How can a small protein grip a hydrophobic patch that is surrounded by charges? That was the problem posed by this site on Mini-ribonuclease 3, where valine, isoleucine and phenylalanine side chains lay among arginines, lysines and acidic residues. A binder had to cover the oily surface while leaving each nearby charge either a partner or access to water.

The target sequence: MADYEQMNGIALAYIGDAIYEVYVRKHLLDKGMTKPNKLHKRATHYVSAKAQAALISQMEEQNLLTDEEKEYFRRGRNAKSYTSAKNTSVVTYRISTGFEALFGYLYLSGKKDRLDELSAWCIKTVEEGY

The starting design, a helical minibinder of 69 residues: MTFEEKANRVLRFFDYLVERGLLDKLSEAEERTLERAFIDAAGDDAERREAGVRELARILLRKYERAQQ

Backbone model:
């Protein structure tokens, strides 16, 4: 079992990126969108760095995150990146890495009810026009 | 200097401070202020994101200067 407490923010973001996308893709399938080419294109609306940064802004405004969740978000945000982000501002990319690290934490720590809850909130918030 | 060039310079300074452990002991109020600045800097509004990058720089410089004392 992975020791999430000792993982750096990039490793947490690595798995969190995948986990959040699973929730998004399942949501789209549940709505009846089954054509593979449209699934990928539509999922980007939810999982893009811009969308994730907007979601973090809303979480901050609504004080949705616990102190522990904020700590794991910061671990991703503070992680040094060697990747150039030509299509996304460097600040936006840092925040999205924090978003993904948060989801990596929720997954690896076994907090399934919270992961389900926050994912549903994120998806609803994107659909309402953040 | 473009917005992206300014943001990159500030983030390199941020990385330097993180590597030195100089951001390890921020108060809750300081963390909230830093988080707000990051969020503003990531926004779509040009005036707000410019202000966010300036606020990031100010926070980081203050922590750096305090550490030199």
């Amino acid at each position: 079992m992975a020791d999430y407490e000792q993982m750096n923010g990039i490793a947490l973001a690595y798995i969190g990126d995948a986990i959040y996308e699973v929730y998004v893709r399942k949501h789209l399938l549940d709505k009846g969108m089954t054509k593979p080419n449209k699934l990928h294109k539509r999922a980007t609306h939810y999982v893009s760095a811009k969308a994730q940064a907007a979601l973090i802004s809303q979480m901050e405004e609504q004080n949705l995150l616990t102190d522990e969740e904020k700590e794991y978000f910061r671990r991703g945000r503070n992680a040094k990146s060697y990747t150039s982000a030509k299509n996304t501002s460097v600040v936006t990319y840092r925040i999205s890495t924090g978003f993904e690290a948060l989801f990596g934490y929720l997954y690896l720590s076994g907090k399934k009810d919270r992961l389900d809850e926050l994912s549903a909130w994120c998806i609803k918030t994107v659909e309402e026009g953040y | 200097m473009t917005f992206e060039e300014k943001a990159n310079r500030v983030l390199r300074f941020f990385d330097y401070l993180v590597e030195r452990g100089l951001l390890d002991k921020l108060s809750e109020a300081e963390e909230r202020t830093l988080e707000r600045a990051f969020i503003d800097a990531a926004g779509d509004d040009a005036e707000r994101r410019e202000a966010g990058v300036r606020e990031l720089a100010r926070i980081l410089l203050r922590k750096y200067e305090r550490a030199q004392q």

The binder met the target mainly through two helices. In each round, a script changed the best design so far, which we will call the parent. Every structure and every shift in binding was computed, with nothing measured.

The first round paired A7->K with D44->R. On binder helix 1, A7 had only grazed target V90 and V91, while D44, in a loop, formed a salt bridge with target K50. The pair was predicted to destabilize the complex greatly, and the binder could no longer be placed reliably. Arginine plausibly turned attraction to K50 into repulsion, though lysine may also have crowded the valines.

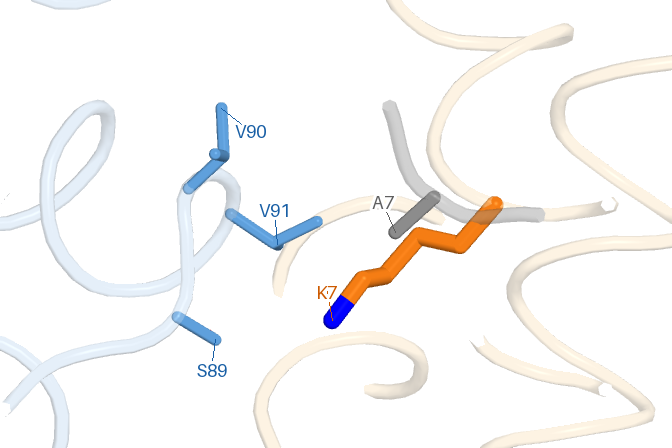
A7->K beside target S89, V90 and V91, with the old side chain gray, the new one orange and target residues blue. Only one of the repeated predictions is pictured each time, with dashes for its possible hydrogen bonds; the text goes by what most predictions agree on, which may be fewer bonds.

Next came L11->V and D15->E, both on helix 1. L11 had rested against target V90, V91 and R94, and D15 had touched target K80 and paired with R94. These modest-looking changes were computed to be highly unfavorable, with no dependable binding geometry. Valine may have fallen short of the patch, or the longer acid may have misplaced its charge.

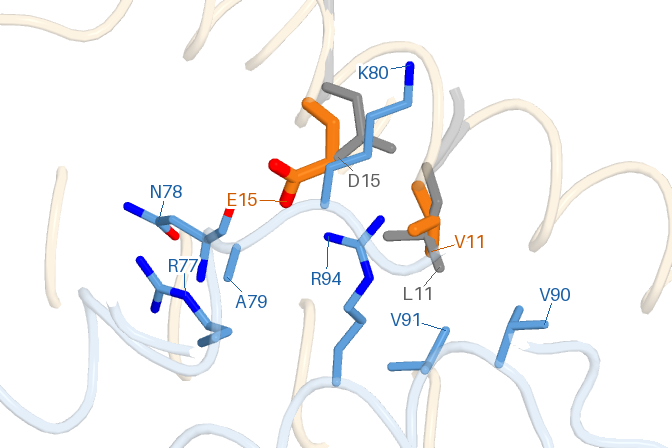
L11->V and D15->E, overlaid on the parent's pose, with target K80, V90, V91 and R94.

Round three tried E4->S alone. Near the start of helix 1, E4 had leaned on target S89 and hydrogen-bonded to the backbone of V90. By the model, the variant was far less likely to bind. Its placement was uncertain, but serine was presumably too short to reach those partners.

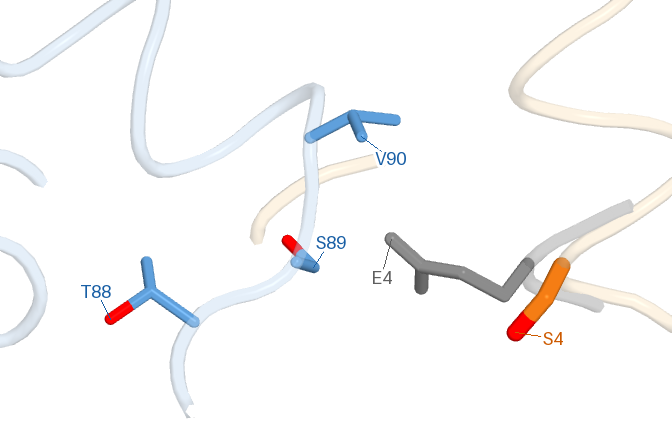
E4->S, overlaid on the parent's pose, with target T88, S89 and V90.

What about E4->Y, a larger side chain facing the same target S89 and V90? It was predicted to be severely damaging, again without a trustworthy structure. Since a small hydroxyl side chain and a large one both fared badly, this parent may have relied on glutamate's combination of reach and charge.

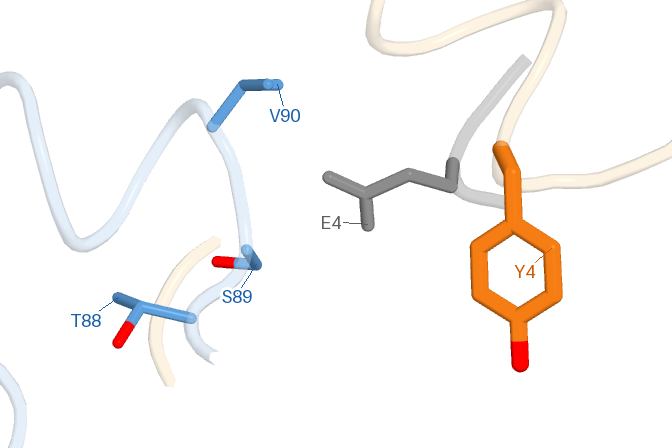
E4->Y, superimposed on the parent's pose, with target T88, S89 and V90.

Round five combined A7->D and L11->F, at the two binder positions facing target V90 and V91. The result was computed to be strongly unfavorable, and no clear binding mode emerged. A carboxylate beside valines or a rigid ring in leucine's place could each have been responsible.

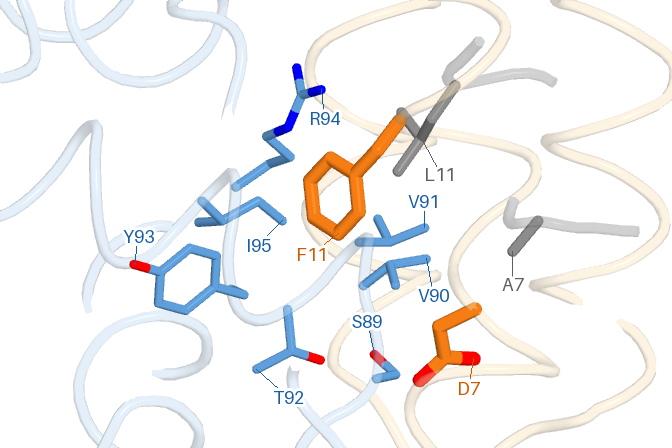
L11->F and A7->D, overlaid on the parent's pose, with target V90, V91 and R94.

Round six brought L11->M and K25->D. Whereas L11 lay against target V90, V91 and R94, K25 sat in a binder loop with no lasting target contact. Together they were predicted to stabilize the complex, and both passed into the new parent. M11 kept leucine's partners, although binder E4 lost its hydrogen bond to target V90 and binder N8 lost touch with that valine. Flexible methionine may have fitted the patch better, but an indirect contribution from D25 could not be excluded.

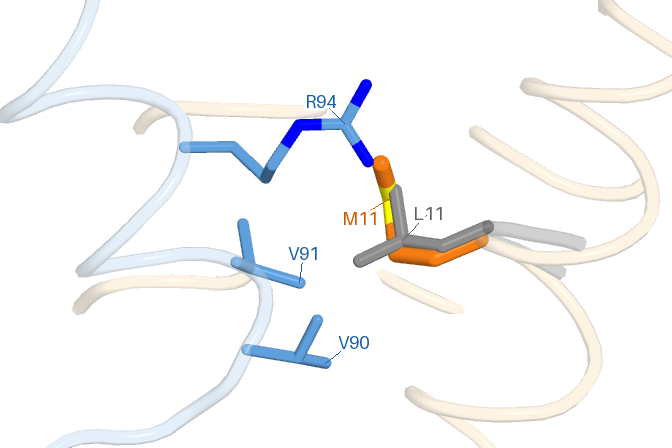
L11->M against target V90, V91 and R94.

On helix 2 of that parent came E28->H and A42->Y. E28 had sat near the like charge of target D67, and A42 against target T92. The variant was far less likely to bind, by the model, which found no convincing placement for it. Any relief of repulsion was perhaps overwhelmed by putting tyrosine where a methyl group had fitted.

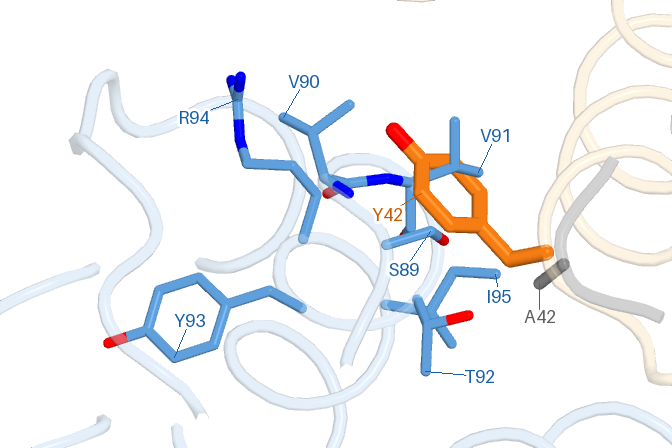
A42->Y, overlaid on the parent's pose, with target V91, T92 and I95.

Round eight changed both helices, with F14->L and I39->R. F14 had contacted target N78 and R94, and I39 had met target S57 and E60. A large destabilization was predicted, leaving the arrangement unresolved. Arginine might in principle have paired with E60, but partly burying a charge is costly, and losing the aromatic ring may have added to the cost.

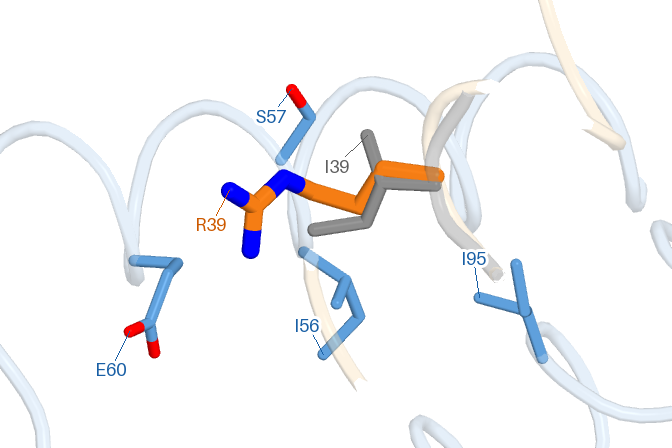
I39->R among target I56, S57, E60 and I95.

Then came F3->N with A42->M. F3, on helix 1, had just brushed target S89, while A42 nestled against target T92. The combination was predicted to be very damaging and gave no reliable complex. As with tyrosine, bulk at position 42 was a reasonable suspect, though neither replacement was tested alone.

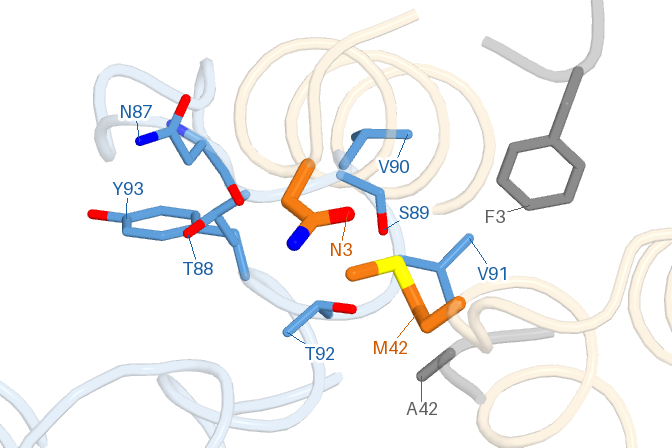
A42->M and F3->N, superimposed on the parent's pose, with target S89, V91 and T92.

Round ten made M11->F and F38->Y. M11 had covered target V90, V91 and R94, and F38, on helix 2, had covered target R77, V91 and I95. This was computed to be highly unfavorable. The binder adopted a different pose, with F11 on target K50 and Y38 against target K50, A53, T92 and I95. The original fit apparently could not accommodate the new ring, the added hydroxyl, or both.

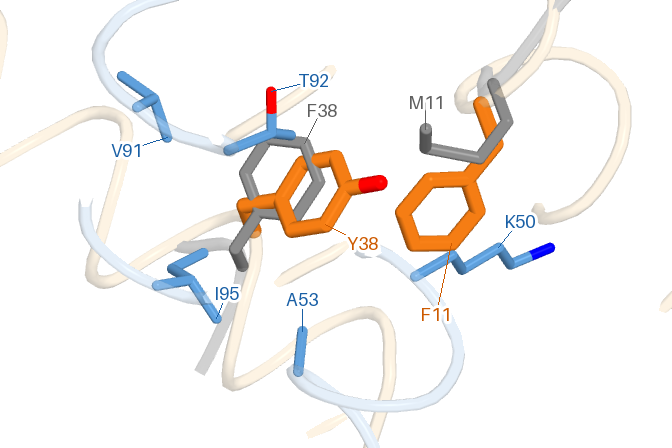
F38->Y and M11->F, with the parent laid onto the variant's pose, beside target K50, A53, T92 and I95.

The following round joined D15->P to F38->M, replacing the binder's acidic partner for target R94 and its ring over target R77, V91 and I95. These changes were predicted to destabilize the complex severely. M38 retained the ring's neighbors, but P15 only skimmed target Y82 and R94. The binder shifted, its E31 losing a salt bridge to target R74 and its A41 leaving target V91. Proline, which lacks a charge and disrupts helices, seemed the likelier cause.

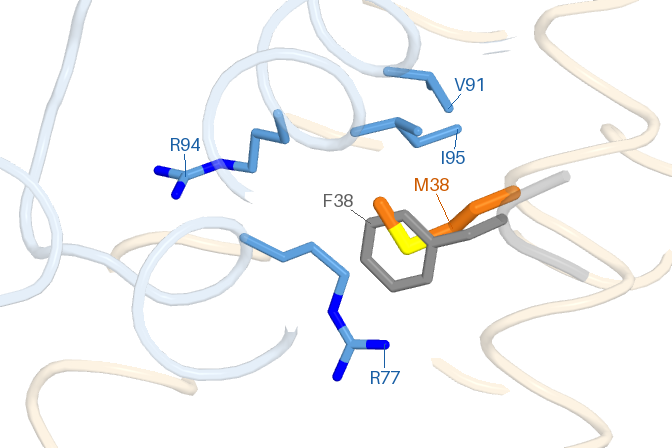
F38->M with target R77, V91, R94 and I95.

Round twelve tested M11->R alone, at the contact with target V90, V91 and R94. Binding became much less likely, by the model, and no credible pose was found. Arginine is long and flexible like methionine, so the trouble probably lay in bringing a positive charge up to two valines and another arginine.

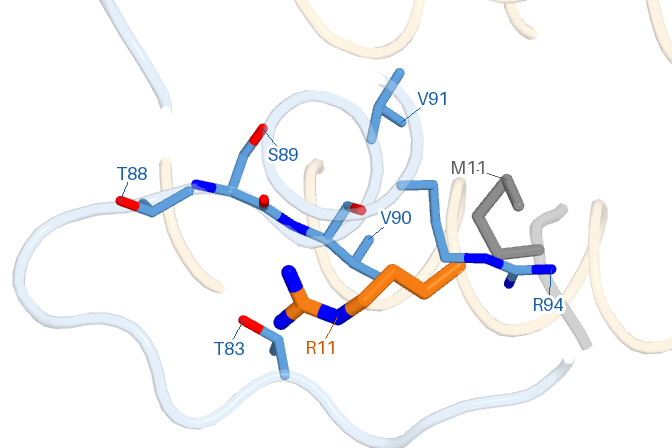
M11->R, overlaid on the parent's pose, with target V90, V91 and R94.

Round thirteen replaced two binder acids through E35->Y and D44->K. E35, on helix 2, had formed a salt bridge with target R77, as D44 had with target K50. The pair was computed to be unfavorable. Y35 lay against target I56, E60 and F73 and hydrogen-bonded to the I56 backbone, while K44 hardly reached target Y130. Losing the salt bridges, especially through charge reversal near K50, may have outweighed whatever tyrosine offered.

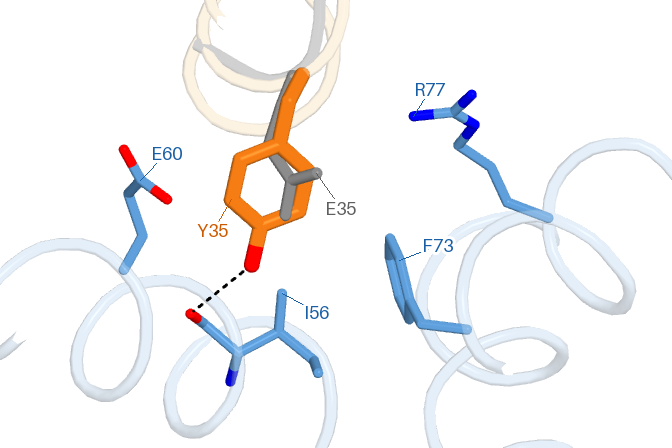
E35->Y with target I56, E60, F73 and R77.

Next was I39->M, where the binder's isoleucine had rested on target S57 and E60. This was predicted to be damaging. Methionine kept S57 but traded E60 for target I56 and I95. Meanwhile binder R36 lost its salt bridge to E60, and binder E35 came close to that like charge. The new packing seemed to come at the expense of the surrounding electrostatics.

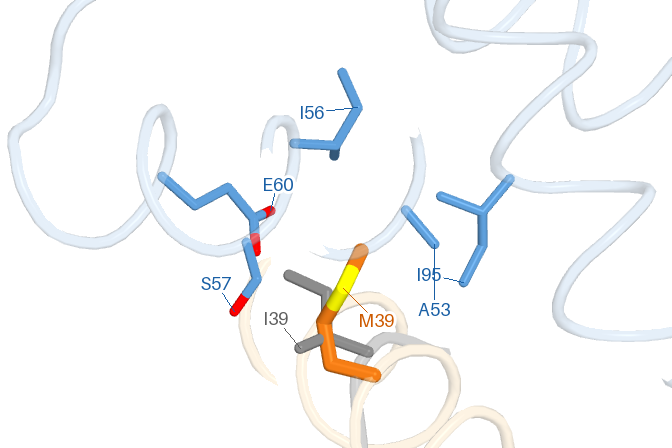
I39->M among target I56, S57, E60 and I95.

In round fifteen, F14->R replaced the helix 1 ring that had touched target N78 and R94. The model made this variant far less likely to bind and could not settle its position. Repulsion from R94 was one possibility, while lost aromatic packing would also fit the earlier variant carrying leucine here.

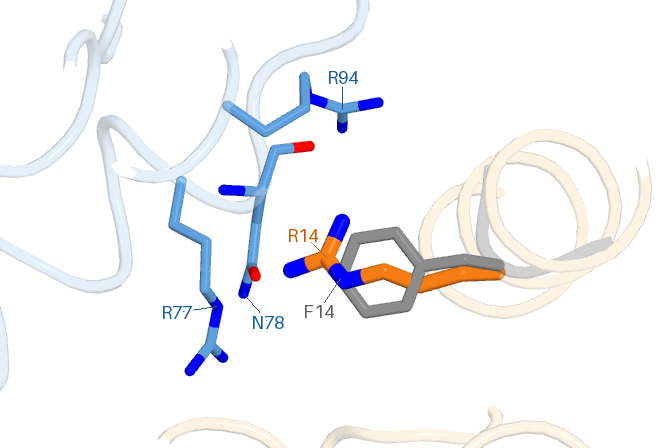
F14->R, superimposed on the parent's pose, with target R77, N78 and R94.

One residue along, D15->W replaced the acid that had touched target K80 and paired with R94. It was computed to be strongly unfavorable. Tryptophan contacted both residues, and binder A42 even gained a backbone hydrogen bond to target T92, but the salt bridge was gone. Packing apparently could not substitute for charge pairing here.

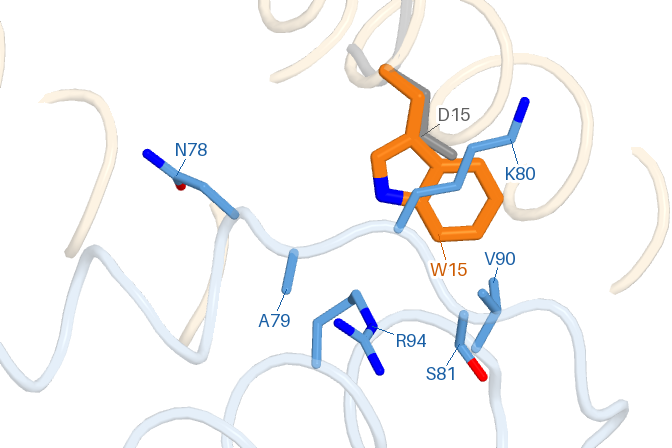
D15->W with target N78, K80 and R94.

Round seventeen made E35->L, removing one of the binder's salt bridges to target R77. The change was predicted to be advantageous, and this variant became the parent. L35 settled against target E60 and F73. Leucine probably suited the aromatic ring while taking a negative charge away from E60, and R77 still had a partner in binder E31.

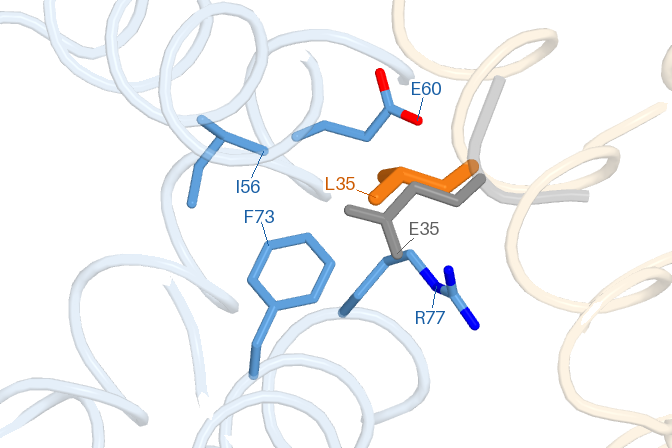
E35->L with target I56, E60, F73 and R77.

Then L34->Y was combined with L35->S on helix 2. L34 had made only glancing contact with target R77, while L35 lay on target E60 and F73. The pair was predicted to destabilize the complex greatly. Y34 pressed against R77 and S35 hydrogen-bonded to it. Binder F38 and A42 gained contacts with target R94 and V91, respectively, and binder E28 moved away from target D67, but binder M11 lost target V91 and binder V18 lost target N78. Giving up the cover over F73 and loosening helix 1 may have cost more than those gains returned.

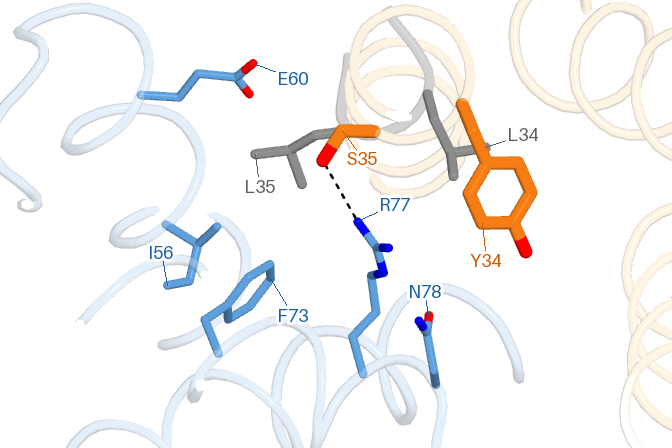
L35->S and L34->Y with target E60, F73, R77 and N78.

The best design was therefore the one from round seventeen, carrying L11->M, K25->D and E35->L. By the model, it was far more likely to bind than the start, and its interface was predicted with confidence.

Its sequence: MTFEEKANRVMRFFDYLVERGLLDDLSEAEERTLLRAFIDAAGDDAERREAGVRELARILLRKYERAQQ

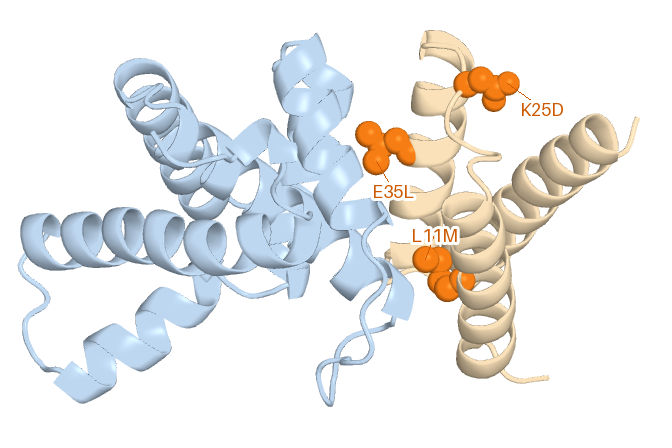
The final complex, with the target pale blue, the binder pale orange and the side chains from L11->M, K25->D and E35->L as orange spheres.

So what did this target want from a binder? The predictions favored a closely fitted hydrophobic center. Binder position 11 called for a nonpolar, nonaromatic chain over target V90 and V91, with methionine in the best design, and position 35 for leucine against target F73. The binder did best keeping F14 on target N78, F38 over target R77, V91 and I95, I39 against target S57 and E60, and the small A42 at target T92.

Around that center, the predictions favored matched charges: binder D15 with target R94, E19 with target K80, E31 with target R74 and R77, R36 with target E60, and D44 with target K50. Binder E4 was also worth keeping, although its hydrogen bond did not persist. The clearest things to avoid were arginine at binder position 11 or 14, tryptophan at 15, serine or tyrosine at 4 and, less severely, methionine at 39. Paired changes also cast suspicion on a ring at 11, proline at 15, bulk at 42 and positive charge at 44. Above all, the predictions favored hydrophobic packing that left the neighboring charges paired.